Q: What chemical problem does this site pose for a binder?

A: The target, a GNAT family acetyltransferase from Bacteroidota, offers a strand with backbone hydrogen bonds to satisfy, beside a helix that mixes greasy and charged side chains. A binder has to suit both. Every structure and outcome here is predicted rather than measured.

Q: The target sequence is: MSSKRKINHSFPTIVTDRFVMREIVSDDQPFIYQGLSHPEVIRYYGISFEDLEATKEQMDWFERLKKEETGIWWAICSKTDHSFLGAGGLNDIDHTHRKAEVGFWLLPQHWGKGIMRETMPEILKYGFGRLNLHRIEGFVEHEWKRRT

The starting minibinder is: MIEAFWEDEDGNTYLAIRVEIDDDDNTYDVILSISKSLSAKEAAELAADFFGGDAKITVEELLKKVEEANQ

The predicted pose of the binder on its target:
């Protein structure tokens, strides 16, 4: 039997005052679909999924980031009722130049509540500390995706 | 250190806000590239949220840098 060694039992869960940033799991797929099929969210992503089943490509991408050591993404959840609020993380890690991109999205009903202000610093700390990165870059667009 | 400057990449123009963070002998580099459709104030407020917990960077400091880049 080919051994598929997973890092044993410890996804690096992060806890803040109001949130838990945990591993994205298969049960999150409906919420991922909700976000990446929402008109206001997909305007900036350029990626959309027609139905829940098609969203599996995104779920597979999250697993490949970890498996290939090219990134890590978290589900951002309420600490009190565990509801899914959005997702964010690091991707496209260039191990030679010690840099990565950061991505972040929230379901629109959760915008304007200081969630990024509380959670983004933790993503950056993880990148600079645990991933030994030197540079992290983020992109924020209203219309940039229409041009690419 | 905070820098703000306009840059072109792949046919797109961005306002880049770069923050260097010094930690003993290490320097870390965080760059936020923002669509030109945001006003200087909107860009500064977004950047303050983005850089928020690691640096004591105020919206006022960021706005000053963005306005300097626009001149």

How do they meet?

A: The binder's third strand pairs with the target's backbone from His134 to Val140, and its first helix lies against the target's helix. Below, residues numbered above 100 are the target's, and all others are the binder's.

Q: What does tryptophan in place of Asp29 do? The aspartate pairs its backbone with the target's His134 and Ile136 and makes a salt bridge to Arg135.

A: It is expected to reduce affinity sharply. Trp29 keeps the backbone bonds and rests against His134 and Arg135, but the salt bridge goes, the binder shifts, and Ser35 loses its backbone pairing with Val140. A bulky, neutral ring seems a poor substitute for the acid.

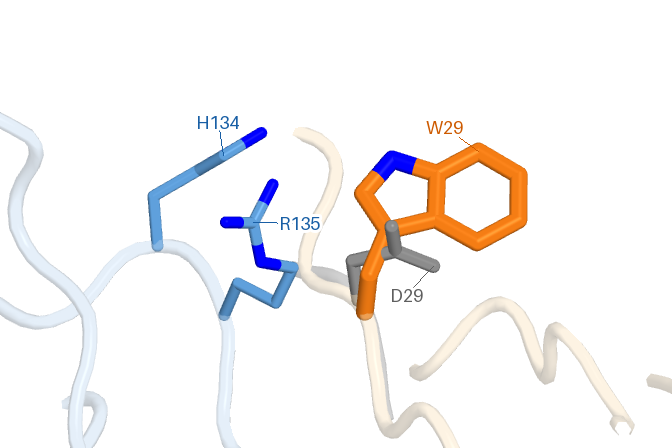
Tryptophan in place of Asp29 near His134 and Arg135, with the old side chain gray, the new one orange and target residues blue. These views use one predicted model apiece and draw its polar contacts as dashes; a bond that most other predictions lack is treated as absent in the text.

Q: And isoleucine in place of Leu46, a helix residue that leans on the target's Val140?

A: Predicted affinity is about the same. Ile46 touches Val140 and also Trp144, so one branched hydrocarbon apparently serves as well as another. The parent sequence, the best design so far, stays as it is.

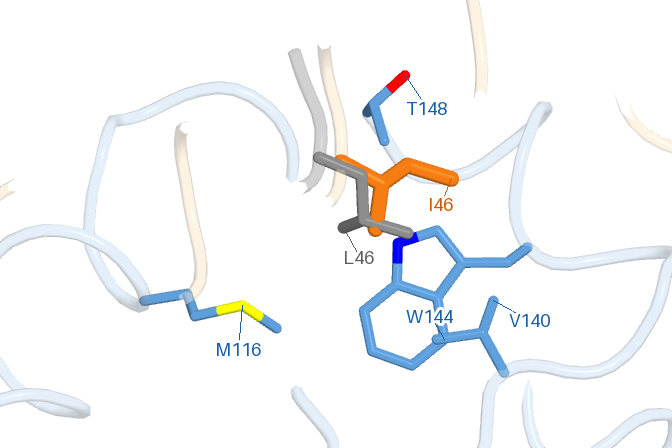
Isoleucine in place of Leu46, with the target's Met116, Val140, Trp144 and Thr148.

Q: What about tyrosine in place of Ile34, which grazes Val140, with glycine in place of Phe50, which nestles against Val102 and Met120?

A: This variant is expected to be a much weaker binder, and it cannot be placed reliably on the target. Glycine strips away a large hydrophobic side chain and may loosen the helix, but the tyrosine could also be responsible.

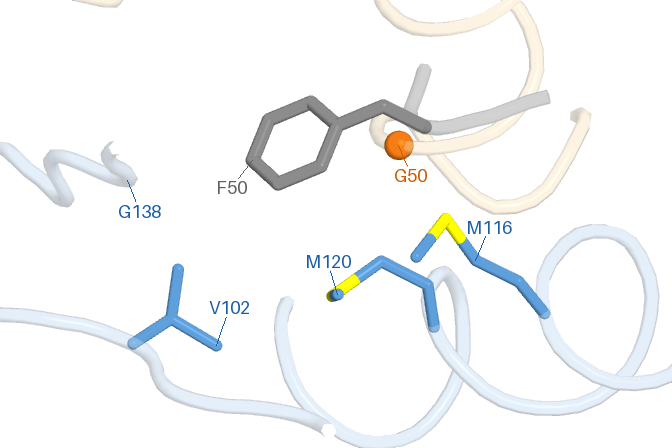
Glycine in place of Phe50, with the target's Val102, Met116, Met120 and Gly138.

Q: Take glutamine in place of Leu46, the Val140 contact, and asparagine in place of Asp54, which brushes Pro121 and Lys125.

A: Affinity is expected to hold roughly steady. Gln46 only skims Val140, Trp144 and nearby residues, and Asn54 has no lasting contact. Close hydrophobic contact at position 46 seems dispensable.

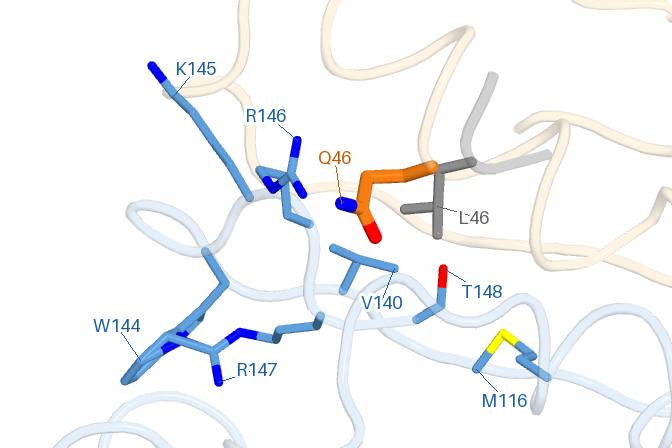
Glutamine in place of Leu46, with target residues including Val140, Trp144, Lys145 and Thr148.

Q: How about glutamate in place of Asp29, the partner of Arg135, with leucine in place of Phe50, beside Val102 and Met120?

A: Together they are expected to reduce affinity greatly. Glu29 keeps the backbone pairing and salt bridge and adds a hydrogen bond to His134. Leu50 touches Met120 and Leu124 but leaves Val102. The missing ring is a plausible cause, though the longer acid may contribute.

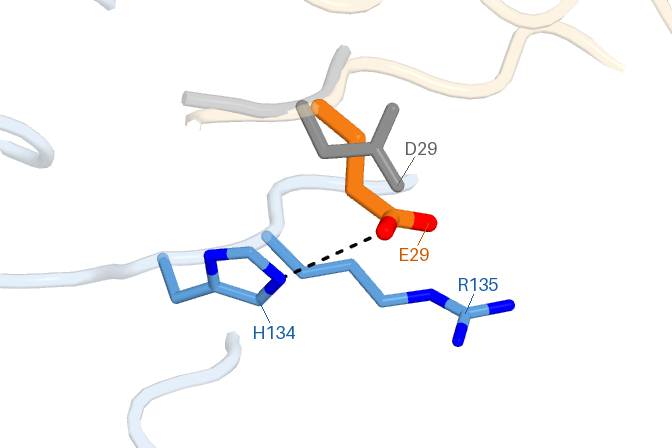
Glutamate in place of Asp29, with the target's His134 and Arg135.

Q: What of isoleucine in place of Phe50 alone, at that same contact with Val102 and Met120?

A: The variant is expected to be a weaker binder. Ile50 reaches Met116 and Met120 but not Val102, and the binder's Ile31 loses touch with Glu137. Greasiness alone seems insufficient, and the ring's size and shape probably matter.

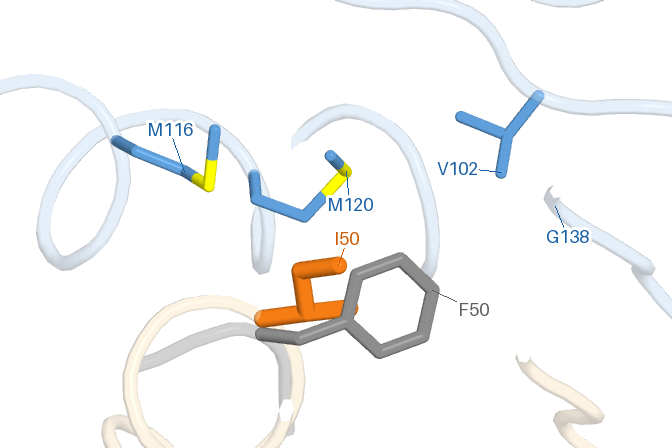
Isoleucine in place of Phe50, with the target's Val102, Met116, Met120 and Gly138.

Q: And leucine in place of Thr27, whose backbone hydrogen-bonds to the target's His134?

A: This change is expected to reduce affinity. The backbone bond survives, so the contacts don't explain the loss. Threonine may simply suit the binder's strand better.

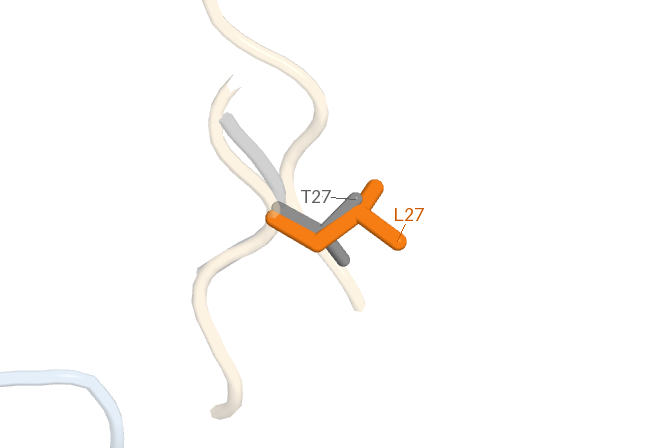
Leucine in place of Thr27, with no target residue near enough to show.

Q: What happens with lysine in place of Glu7, a first-strand residue with no regular target contact?

A: It is expected to enhance affinity, and this variant becomes the parent sequence. Lys7 forms a salt bridge with the target's Glu137, and new hydrogen bonds link Ser33 to Glu137 and the Gly52 backbone to Arg117. Turning an acid into a base near a target acid probably replaces repulsion with attraction.

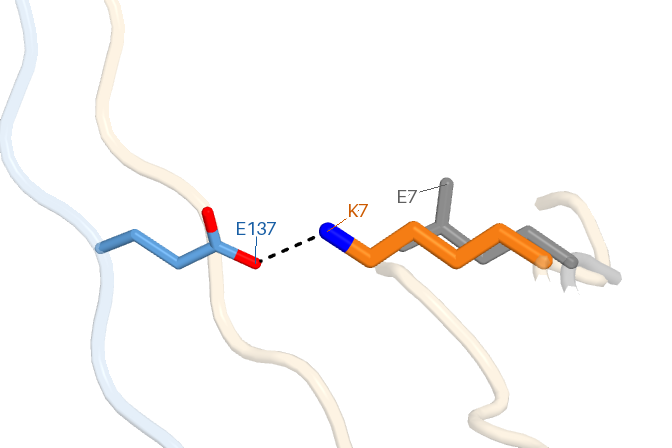
Lysine in place of Glu7, with the target's Glu137.

Q: What about tryptophan in place of Asp49, which makes a salt bridge to the target's Arg117?

A: A far weaker binder is expected, and no dependable pose emerges. The lost charge pair, the added bulk against the target's helix, or both could be the cause.

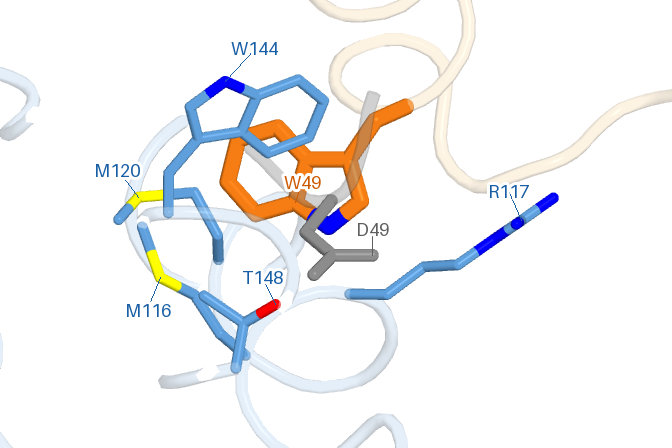
Tryptophan in place of Asp49, with the target's Met116, Arg117, Met120, Trp144 and Thr148.

Q: Take alanine in place of Leu38, a loop residue that grazes His142, with isoleucine in place of Asp54, which now has no consistent contact.

A: The pair is expected to enhance affinity, so both changes join Lys7 in the parent sequence. Ala38 makes no lasting contact, while Ile54 settles against the target's Pro121 and Leu124. Covering that nonpolar patch is the likely benefit, although neither change appears alone.

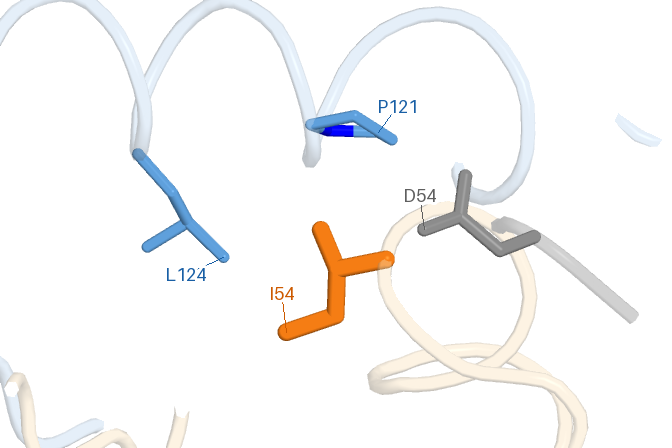
Isoleucine in place of Asp54, with the target's Pro121 and Leu124.

Q: And arginine in place of Gly53, which brushes Arg117 and Pro121, with glutamine in place of Ile54, which covers Pro121 and Leu124?

A: This variant is expected to be a weaker binder. Arg53 only skims Arg117, and Gln54 only skims Pro121. Lost hydrophobic cover and a positive charge near the target's arginine could each contribute.

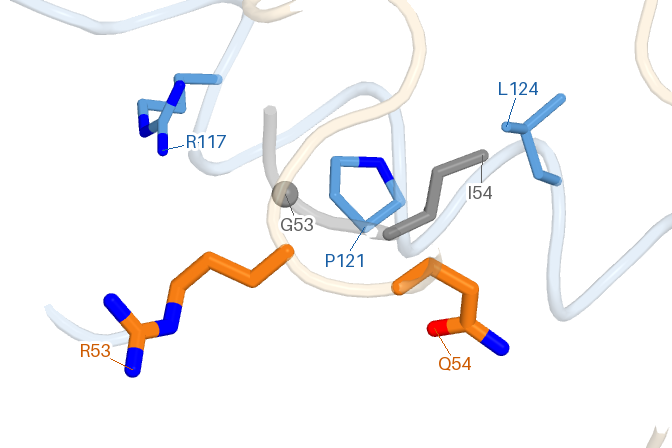
Arginine in place of Gly53 and glutamine in place of Ile54, with the target's Arg117, Pro121 and Leu124.

Q: What does arginine in place of Ser33 do? The serine hydrogen-bonds to Glu137, touches Phe139 and pairs its backbone with Gly138 and Val140.

A: It is expected to reduce affinity. Arg33 keeps the pairing and gains a salt bridge to Glu137, but Lys7 loses its own, and Glu9 leaves Phe139. The arginine seems to compete for a partner that is already served.

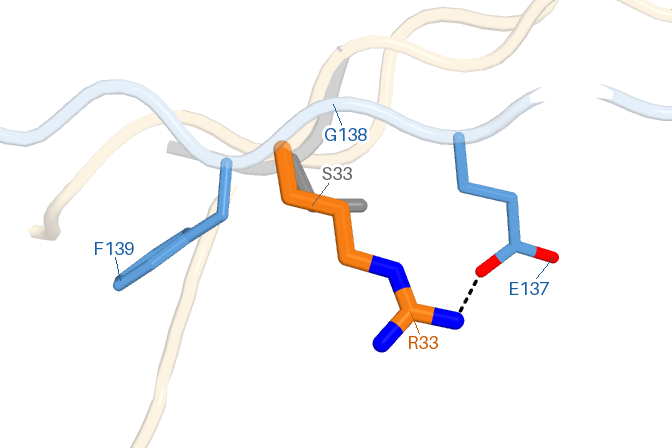
Arginine in place of Ser33, with the target's Glu137, Gly138 and Phe139.

Q: How about lysine in place of Glu9, which touches Phe139 and lies near the like-charged Glu137, with phenylalanine in place of Leu62, which has no regular target contact?

A: These changes are expected to reduce affinity steeply. Neither new residue engages the target, Lys7 loses its salt bridge, and the binder's Tyr14 leaves Phe139. A larger side chain in the second helix might disturb the binder's fold, but this variant cannot separate the causes.

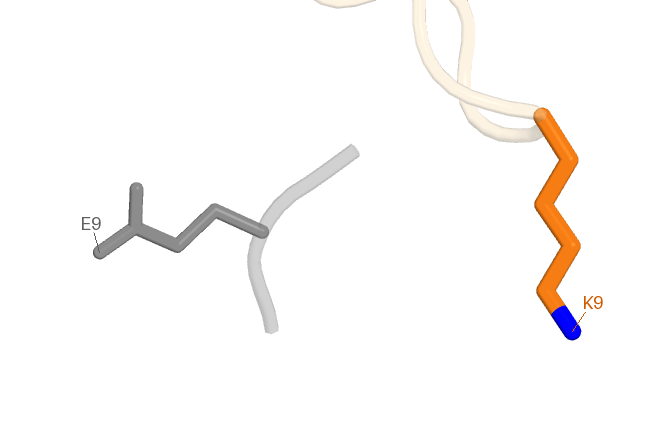
Lysine in place of Glu9, with no target residue near enough to show.

Q: And glutamate in place of both Asp8 and Val59, neither of which consistently touches the target?

A: Little difference in affinity is expected. Both glutamates also stay out of contact, which probably explains why they are tolerated.

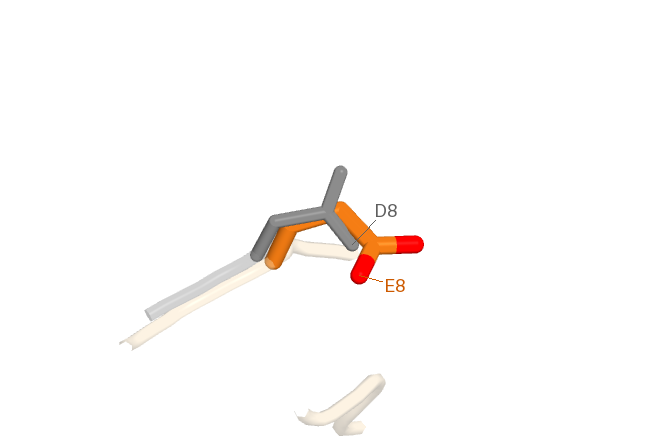
Glutamate in place of Asp8, with no target residue near enough to show.

Q: What of glutamate in place of Leu32, which lies against the target's Gly138?

A: The variant is expected to be a much weaker binder. Glu32 finds no stable contact, the binder shifts, and Asp29 loses its salt bridge to Arg135. Glycine offers no side chain to pair with a charge, so this spot probably needs hydrocarbon.

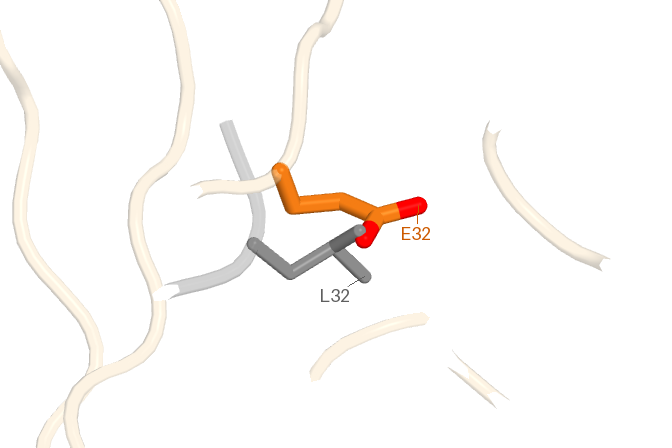
Glutamate in place of Leu32, with no target residue near enough to show.

Q: Take lysine in place of Glu9, near Glu137 and Phe139, now with valine in place of Ile57, a loop residue with no regular contact.

A: Predicted affinity is essentially unchanged. Lys9 touches Phe139 but forms no salt bridge with Glu137, and Val57 stays clear of the target. Since Lys9 is tolerated here, the earlier loss more likely involves Phe62, alone or in combination.

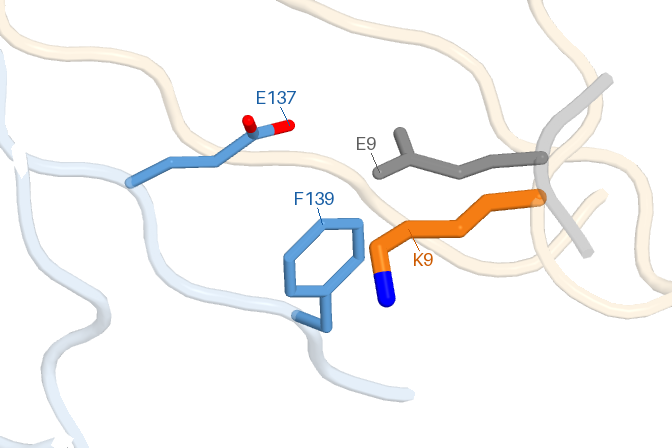
Lysine in place of Glu9, with the target's Glu137 and Phe139.

Q: What about lysine in place of Leu32, against Gly138, with leucine in place of Glu42, which rests on the target's Trp144?

A: The pair is expected to reduce affinity drastically, leaving no trustworthy pose. With the glutamate variant, this suggests that position 32 dislikes either charge, though Leu42 may play a part.

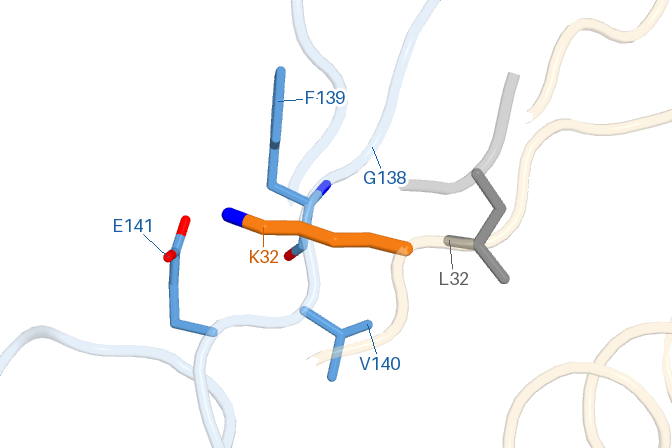
Lysine in place of Leu32, with the target's Gly138, Phe139, Val140 and Glu141.

Q: And serine in place of Ala48, whose backbone hydrogen-bonds to the target's Arg117?

A: This variant is expected to bind about as well as the parent sequence. Ser48 keeps that bond and adds another to Arg117, which perhaps gains little because water competes for both partners.

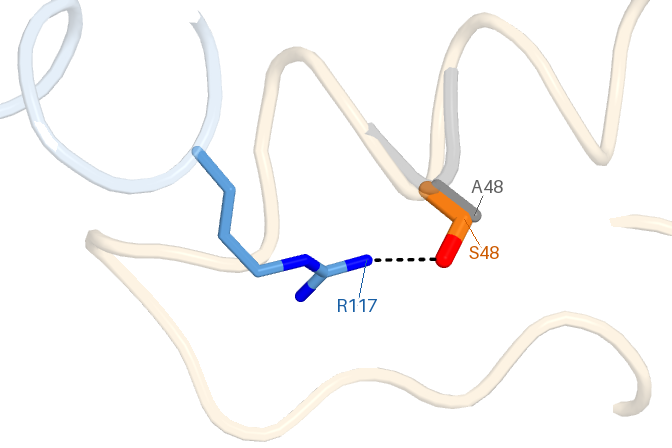
Serine in place of Ala48, with the target's Arg117.

Q: How about isoleucine in place of Val66, a second-helix residue without a regular target contact?

A: Affinity is expected to stay level. Ile66 likewise stays off the target, and the binder apparently accommodates the extra carbon.

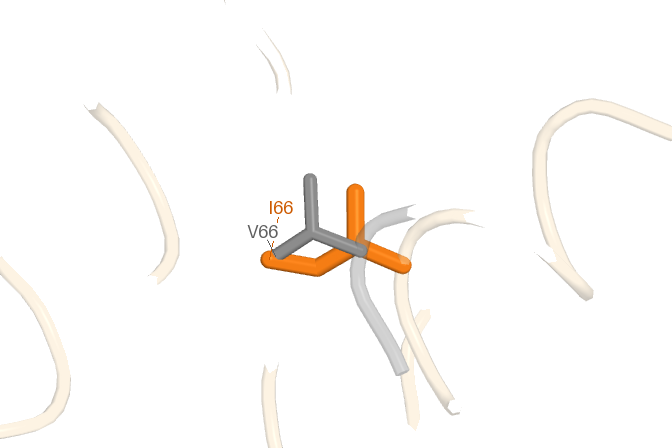
Isoleucine in place of Val66, with no target residue near enough to show.

Q: Which design comes out best overall?

A: The one carrying Lys7, Ala38 and Ile54. It is expected to be a stronger binder than the starting design, and its interface is predicted with confidence. Its sequence is: MIEAFWKDEDGNTYLAIRVEIDDDDNTYDVILSISKSASAKEAAELAADFFGGIAKITVEELLKKVEEANQ

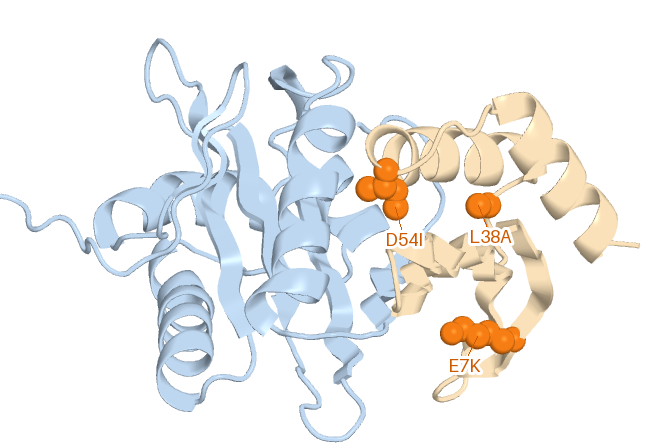
The whole final complex, with the target pale blue, the binder pale orange and side chains that differ from the start as orange spheres.

Q: What does this target want from a binder?

A: The predictions favor a strand that pairs with the target's backbone through binder positions 29, 31, 33 and 35. Along it, they favor threonine at 27, aspartate at 29 facing Arg135, leucine at 32 against Gly138, and a small serine at 33, leaving Glu137 available to lysine at 7. On the binder's helix, they favor phenylalanine at 50 against Val102, Met116 and Met120, and probably a hydrophobic residue at 54 over Pro121 and Leu124. Positions 46 and 48 allow some freedom.

They argue against charge at 32, tryptophan at 29 or 49, arginine at 33, smaller side chains at 50 and, less certainly, phenylalanine at 62. An added contact seems worth little if it displaces one that already fits.